# Reading a nanobody interface on a helix-turn-helix domain

A tyrosine on the helical face of this target offers a binder something broad and aromatic to pack against, with charged residues of both signs around it. The target is an HTH domain-containing protein from Clostridium, a family whose members commonly bind DNA. The binder is a nanobody, numbered here sequentially along its chain. Every structure and every verdict on binding below is a computed prediction from modelled interfaces, not a measurement.

Target sequence: MALTFTKRKEEIYNFIVEYRDEYGFPPSVREIGDKVNIKSTSTVHQHLHSLERLGYIKIFKAVPRGIQVLERPKDK

Starting nanobody: QVQLVESGGGLVQAEGSLRLSCLVSGDYGEGYILGWYRQAPGKQREFVARIFSTGTTSYADSVRGRFTISKDNSKKTLYLQMGSLQPEDTAVYYCRLISSRSYWGQGTQVTVSS

Co-folded model of the target and the binder:
């Protein structure tokens, strides 16, 4: 199934990058939701998993703030 | 089909300046991020700069203050203005489009002589 890189996903990715650059670590899921005005934590998780499947982040399960921005090609 | 074509690379003296261009063709949707990456011989490709559809920018620490990323939406062109160039900036520079797929250009060589 095709995954779409929506304006919402761009907004979330932008916030993750800006937050990391400012504070030295990634934001929490709650902070992401607050920033982009998404109340549902499950909806934020859905966007994050989509970004992971698209290859733009890595999510580390059971790790607080467990989001890493991926900067290299996964596939050529 | 999306295509990215870099240009503007070449040989330049240390402390010199160079402007890279990347022409982006095709349809890639509303959400996207454009960026520049570089790869020196024997090293991994590394992030240099990115620009979001809103115009917000982000830079690697090694280039902050020396490089400026910009875009011209009417010309579908991404730019990298490189100043205060040093030999360690020598690399193949790639432009990248982040959308529903990740697209890469073929790269343009930048060589900075001491």
């Amino acid at each position: 199934m095709a995954l779409t890189f929506t304006k919402r996903k761009e907004e979330i990715y932008n916030f993750i990058v800006e937050y990391r650059d400012e504070y030295g670590f990634p934001p929490s899921v709650r902070e992401i939701g607050d920033k982009v005005n998404i109340k549902s934590t499950s909806t934020v998780h859905q966007h994050l998993h989509s970004l992971e499947r698209l290859g733009y982040i890595k999510i580390f399960k059971a790790v607080p703030r467990g989001i890493q921005v991926l900067e290299r090609p996964k596939d050529k | 089909q999306v295509q990215l074509v870099e240009s503007g690379g070449g040989l330049v003296q240390a402390e010199g300046s160079l402007r890279l261009s990347c022409l982006v063709s095709g349809d890639y949707g509303e959400g996207y991020i454009l960026g520049w990456y570089r790869q020196a011989p024997g090293k991994q490709r590394e992030f240099v700069a990115r620009i979001f559809s809103t115009g917000t920018t982000s830079y690697a620490d090694s280039v902050r203050g020396r490089f400026t990323i910009s875009k011209d939406n009417s010309k579908k062109t991404l730019y990298l203005q490189m100043g205060s160039l040093q030999p360690e900036d020598t690399a193949v520079y790639y432009c990248r489009l982040i959308s529903s797929r990740s697209y890469w250009g073929q790269g343009t060589q930048v060589t900075v002589s001491s």

That tyrosine is the target's Tyr13. In the starting model, the binder's Ile33 (CDR1) and Phe52 (CDR2) pack on it. Nearby are the target's Phe5, Lys7, Glu10, Asp21, Tyr56 and Glu71. Each candidate below changes the incumbent, the best design so far, and replaces it only if predicted to do better.

## CDR2 beside the target's acidic residues

Q: The first candidate carries R50L+S100D. Arg50 is in CDR2 and Ser100 in CDR3. What happens when one residue loses its charge and the other gains one?

A: Predicted binding is much weaker, and the incumbent stays. Arg50 had packed on the target's Val17 and formed a salt bridge with Glu71, despite the like charge of Arg20 close by. The side chain of Ser100 had hydrogen-bonded to the backbone of Phe5. The model finds no dependable placement for either new residue. Leucine cannot replace a salt bridge, which probably matters, but the pair does not show which mutation costs more.

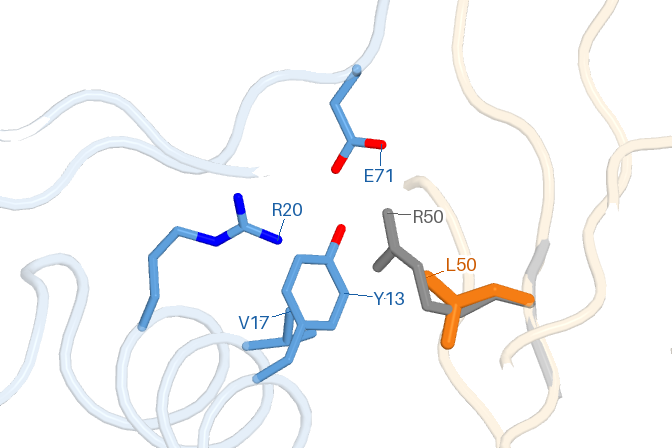
Close-up of R50L laid onto the earlier design's pose, with the old side chain gray, the new one orange and the target's Tyr13, Val17, Arg20 and Glu71 blue. Here and below, any dashes link polar atoms that lie close in one sampled model; the text follows the consensus of the predictions, so the two can differ.

Q: Ser58, also in CDR2, is small and polar. What does S58K do?

A: This candidate is far less likely to bind, by the model, so the incumbent is unchanged. Ser58 had hydrogen-bonded to the target's Asp21, and Lys58 has no trustworthy modelled position. A positive charge might be expected to suit an aspartate, so simple charge matching does not explain the result.

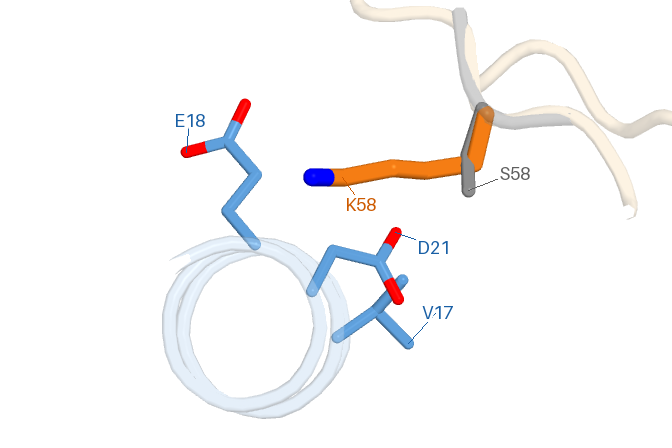
Close-up of S58K laid onto the earlier design's pose, with the target's Val17, Glu18 and Asp21.

Q: T56K+S58N puts a long, positive side chain at position 56 and a slightly larger polar one at 58. Does CDR2 gain or lose?

A: The pair is predicted to stabilize the complex by a large margin and becomes the new incumbent. Thr56 had made only slight contact with the target's Asn14 and Glu18, whereas Lys56 forms a salt bridge with Glu18. Asn58 keeps the hydrogen bond to Asp21, and Arg50 now packs on Tyr13. The opposite charges of Lys56 and Glu18 offer a likely reason, though the two mutations were not separated.

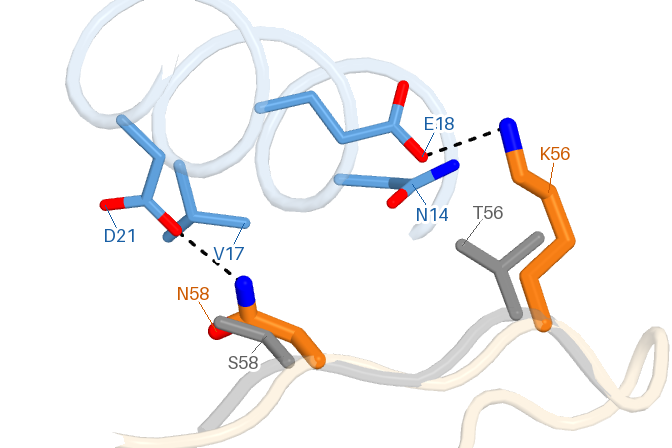
Close-up of T56K and S58N, with the target's Asn14, Val17, Glu18 and Asp21.

## CDR1 along Phe5, Thr6 and Lys7

Q: Gly31 has no side chain. What does G31A, a single added methyl group, do in CDR1?

A: It is predicted to boost binding, and the incumbent now carries Ala31. Gly31 had only grazed the target's Phe5, Thr6, Lys7 and Glu10; Ala31 packs against the first three. The binder's Glu30 gives up its packing on Lys7 in the process. The small nonpolar addition probably fills space that glycine left open.

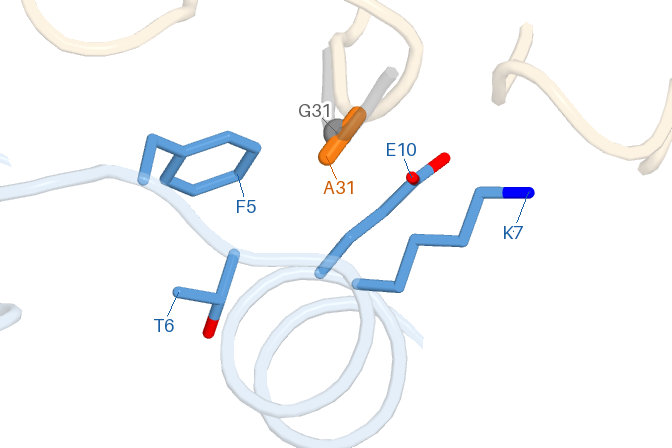
Close-up of G31A, with the target's Phe5, Thr6, Lys7 and Glu10.

Q: E30D+I98M shortens an acid in CDR1 and swaps a branched side chain for a flexible one in CDR3. How does the pair fare?

A: Predicted binding is stronger, and both mutations are carried forward. Glu30 had little contact with the target's Lys7 and Glu10, while Asp30 makes a backbone hydrogen bond to Lys7. Position 98 trades packing on Phe5 and Tyr56 for packing on Tyr13 and Tyr56. Ser53 gains a hydrogen bond to Lys7, but Tyr37 loses its contacts with Glu71 and Ser102 its backbone hydrogen bond to Tyr56. Methionine's flexibility may help it lie against two tyrosines, but the credit cannot be divided.

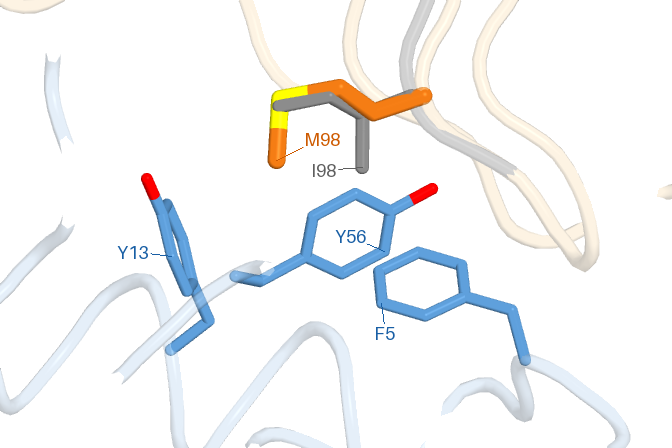
Close-up of I98M, with the target's Phe5, Tyr13 and Tyr56.

## CDR3 near Tyr56, and its neighbors

Q: Arg96 is a positively charged residue in CDR3. What does reversing its charge with R96E do?

A: The mutation is predicted to be harmful, and the incumbent holds. Arg96 had touched the target's Tyr56 only lightly, and Glu96 has no lasting contact with the target. Ile33 even gains packing on Glu10. Such small changes do not explain the loss.

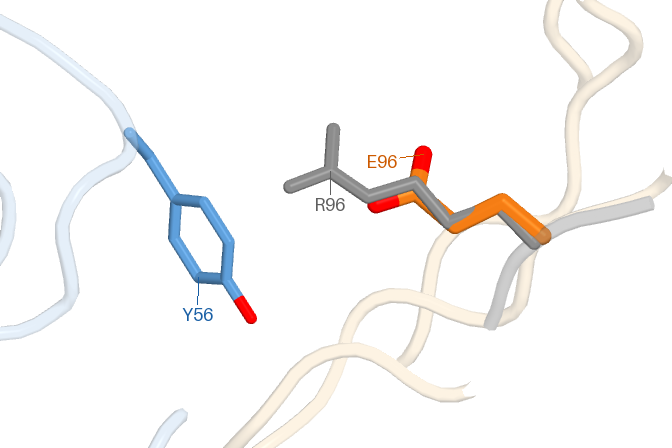
Close-up of R96E, with the target's Tyr56.

Q: Y32I+N58I places a greasy, branched side chain in both CDR1 and CDR2. Can the interface accommodate them?

A: The model predicts a large drop in binding, and neither mutation is kept. Tyr32 had made a backbone hydrogen bond to the target's Glu10, but Ile32 only brushes Phe5 and Glu10. Asn58 had packed on Val17 and hydrogen-bonded to Asp21; Ile58 keeps only the packing. Asp30 and Ser53 also lose their hydrogen bonds to Lys7. Isoleucine's side chain cannot hydrogen-bond to Asp21, a plausible part of the cost, though the pair leaves the shares unknown.

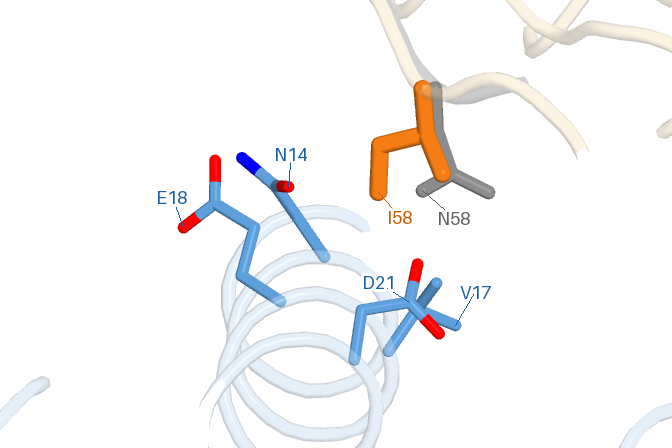
Close-up of N58I, with the target's Asn14, Val17, Glu18 and Asp21.

Q: S100L tests a larger, nonpolar residue in CDR3. Is bulk a fair exchange for a hydroxyl?

A: It is predicted to destabilize the complex severely, so Ser100 remains. The serine's side chain had hydrogen-bonded to the backbone of the target's Phe5. Leu100 packs on Thr4 instead. Leucine's side chain cannot make that hydrogen bond, and the new packing apparently does not compensate.

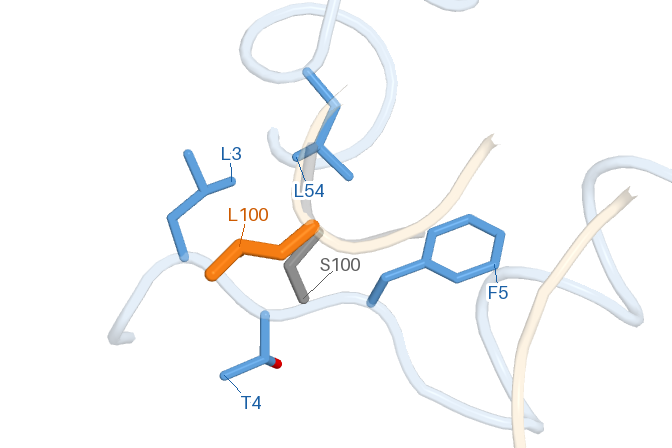
Close-up of S100L, with the target's Leu3, Thr4, Phe5 and Leu54.

## Small residues and loop backbones

Q: A31D adds a negative charge in CDR1, in a region that includes the target's Lys7. Does the charge help?

A: Binding is predicted to be greatly diminished, and Ala31 stays. The alanine had packed on Phe5, Thr6 and Lys7, while Asp31 cannot be placed with confidence. A nearby lysine is evidently not enough to make an acid welcome here; the extra polarity and size may be what the site rejects.

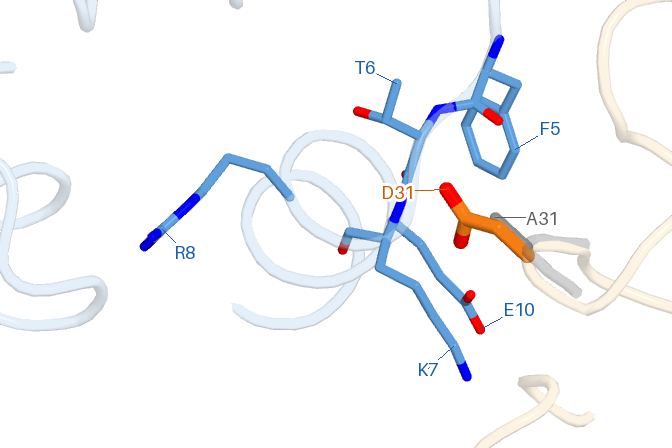
Close-up of A31D laid onto the earlier design's pose, with the target's Phe5, Thr6, Lys7, Arg8 and Glu10.

Q: S99D also introduces an acid, this time in CDR3. What follows?

A: The candidate is less likely to bind, by the model, and is set aside. Residue 99 keeps its backbone hydrogen bond to the target's Tyr56, as its backbone is still there. The losses lie elsewhere: Asp30 no longer hydrogen-bonds to Lys7, and Arg50 and Met98 stop packing on Tyr13. Ile33 gains packing on Tyr56. The added charge may disturb the surrounding arrangement, even though the local bond survives.

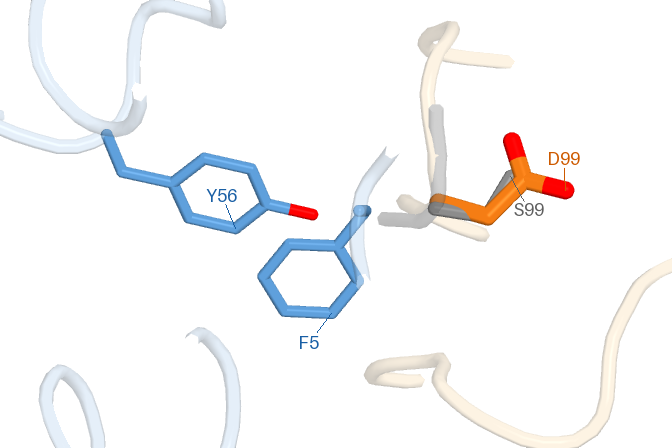
Close-up of S99D, with the target's Phe5 and Tyr56.

Q: I33V trims a nonpolar CDR1 side chain slightly. How much does that matter?

A: The mutation is predicted to be harmless, with binding about the same, and the incumbent keeps Ile33. Both residues pack on the target's Phe5 and Tyr13, although Arg50 loses its packing on Tyr13. The two side chains are similar in shape and polarity, which probably accounts for the tie.

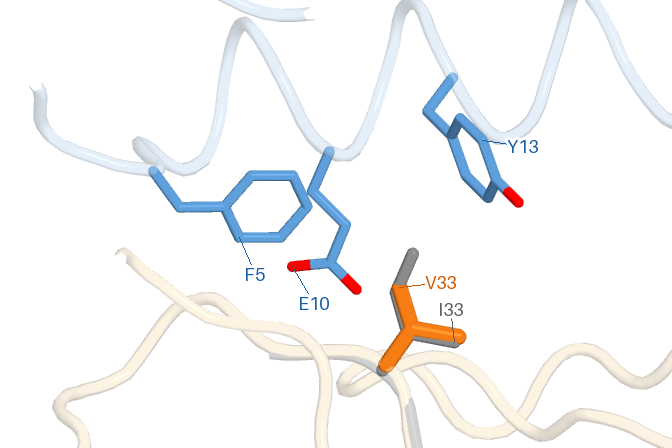
Close-up of I33V, with the target's Phe5, Glu10 and Tyr13.

## The face around Tyr13, Glu10 and Glu71

Q: R50Y replaces a charged CDR2 side chain with an aromatic one. Can a ring do the arginine's work?

A: Predicted binding is far weaker, and Arg50 is retained. It had packed on the target's Tyr13 and held a salt bridge with Glu71. Tyr50 packs on Tyr13 and hydrogen-bonds to it, but the salt bridge is gone, as are the hydrogen bonds from Asp30 and Ser53 to Lys7. Losing the positive charge opposite Glu71 is a likely reason.

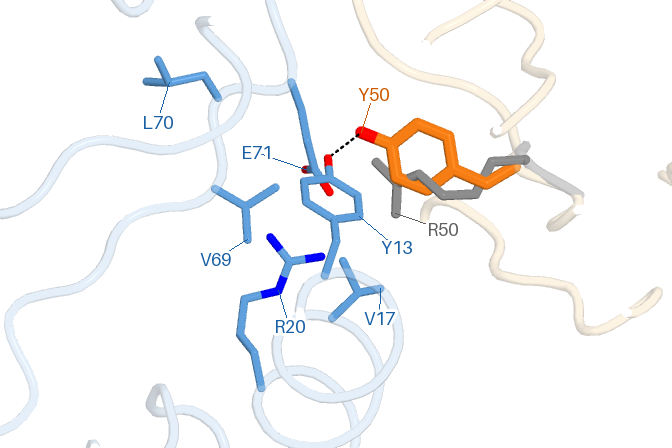
Close-up of R50Y, with the target's Tyr13, Val17, Arg20, Val69, Leu70 and Glu71.

Q: A31L+M98I changes the size or shape of two nonpolar residues, one in CDR1 and one in CDR3. What is the result?

A: The pair is predicted to be very harmful, and the incumbent is untouched. Ala31 had packed on the target's Phe5, Thr6 and Lys7, and Met98 on Tyr13 and Tyr56. Neither replacement settles into a reliable modelled position. Leucine may be too large for the space alanine fills, but the test does not separate the two effects.

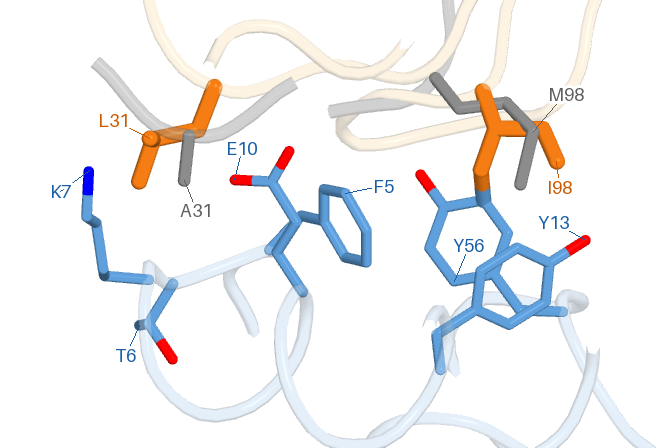
Close-up of A31L and M98I, with the target's Phe5, Thr6, Lys7, Glu10, Tyr13 and Tyr56.

Q: A31Q+R96F puts a longer polar residue in CDR1 and an aromatic one in CDR3. Does either find a use?

A: The model rates this candidate much less likely to bind, and it is not adopted. Ala31's packing on Phe5, Thr6 and Lys7 has no dependable successor, and Phe96 is equally uncertain where Arg96 had barely met Tyr56. Glutamine's size and polarity may suit the alanine site poorly, but Phe96 could share the blame.

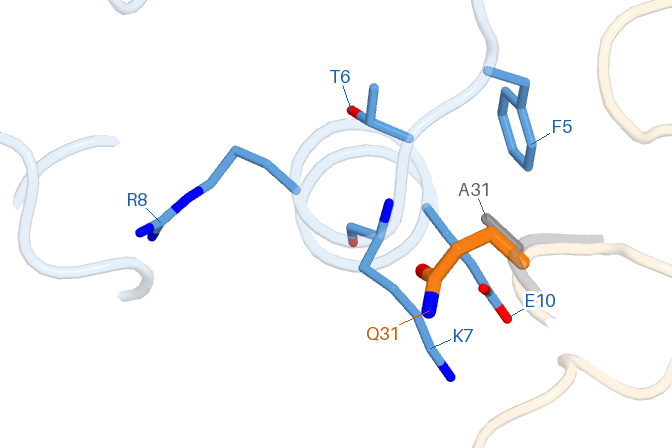
Close-up of A31Q laid onto the earlier design's pose, with the target's Phe5, Thr6, Lys7, Arg8 and Glu10.

Q: D30Q+Y32M removes an acid and an aromatic ring from CDR1. What does the loop lose?

A: The pair is predicted to diminish binding, so Asp30 and Tyr32 remain. Both had made backbone hydrogen bonds, to the target's Lys7 and Glu10 respectively. Gln30 now makes slight contact with Lys7, and Met32 with Phe5 and Glu10. Ile33 gains packing on Glu10, while Arg50 loses its packing on Tyr13. The missing backbone bonds probably contribute, in proportions the pair cannot reveal.

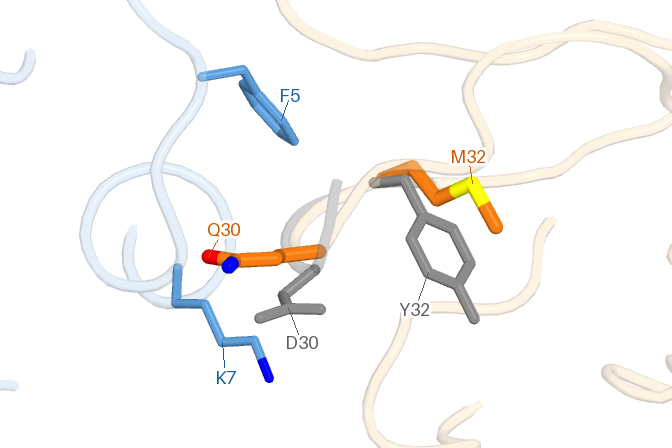
Close-up of D30Q and Y32M, with the target's Phe5 and Lys7.

Q: A31G+F52M removes a methyl group in CDR1 and an aromatic ring in CDR2. Is the interface indifferent?

A: No: predicted binding is weaker, and the incumbent stands. Gly31 makes only marginal contact where Ala31 had packed on Phe5, Thr6 and Lys7. Phe52 had packed on Glu10, Tyr13 and Asn14, and Met52 loses Tyr13 from that set. Asp30 now packs on Lys7 but loses its backbone hydrogen bond there. Less nonpolar contact at both positions may explain the drop.

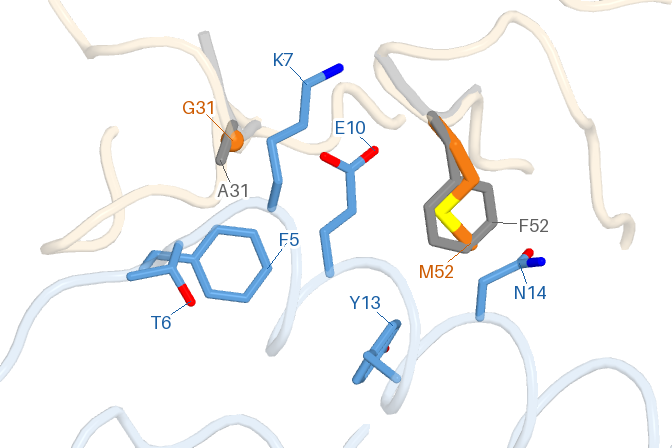
Close-up of A31G and F52M, with the target's Phe5, Thr6, Lys7, Glu10, Tyr13 and Asn14.

Q: F52W+S53L enlarges two neighboring CDR2 residues. Does more surface bring more binding?

A: The pair is predicted to destabilize the complex strongly, and is rejected. Phe52 had packed on Glu10, Tyr13 and Asn14, while Ser53 had hydrogen-bonded to Lys7 and Glu10. The model cannot place either replacement securely. Leucine's side chain cannot hydrogen-bond, and both residues are larger, so lost polarity and crowding are both possible causes.

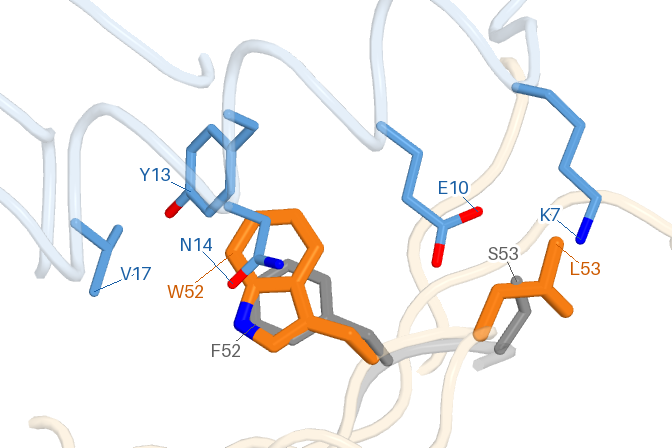
Close-up of F52W and S53L laid onto the earlier design's pose, with the target's Lys7, Glu10, Tyr13, Asn14 and Val17.

## The whole interface

The best design overall is the incumbent carrying E30D+G31A+T56K+S58N+I98M, with predicted binding far stronger than the start.

Final nanobody: QVQLVESGGGLVQAEGSLRLSCLVSGDYGDAYILGWYRQAPGKQREFVARIFSTGKTNYADSVRGRFTISKDNSKKTLYLQMGSLQPEDTAVYYCRLMSSRSYWGQGTQVTVSS

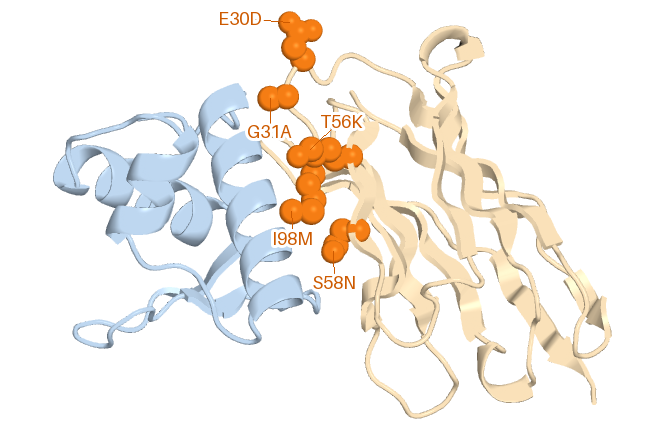
The whole final complex, with the target pale blue, the binder pale orange and the side chains that differ from the start shown as orange spheres.

What does this target want from a binder? In CDR2, the predictions favor a positive charge at position 50 to meet Glu71, and tyrosine there is no substitute. They also favor Lys56 opposite Glu18 together with Asn58 beside Asp21, though that gain belongs to the pair. Lysine at 58 is best avoided, and isoleucine looks doubtful. Phe52 and Ser53 are worth keeping, although their replacements were tested only in pairs.

In CDR1, the predictions favor alanine at 31: glycine does less, aspartate does great harm, and leucine and glutamine fare badly in combinations. A medium-sized nonpolar residue suits position 33, where isoleucine and valine are nearly equal. Asp30 and Tyr32 make useful backbone contacts with Lys7 and Glu10, but their separate value is unresolved.

In CDR3, the predictions favor small, polar Ser100, whose side chain reaches the backbone of Phe5, and advise against leucine there. They also disfavor acids at 96 and 99. Met98 sits well between Tyr13 and Tyr56, though its benefit was never isolated. The framework contacts of Gln44 with Arg72, Phe47 with Glu71, and Arg45 and Trp104 with Pro73 complete the modelled interface; no mutation tested them.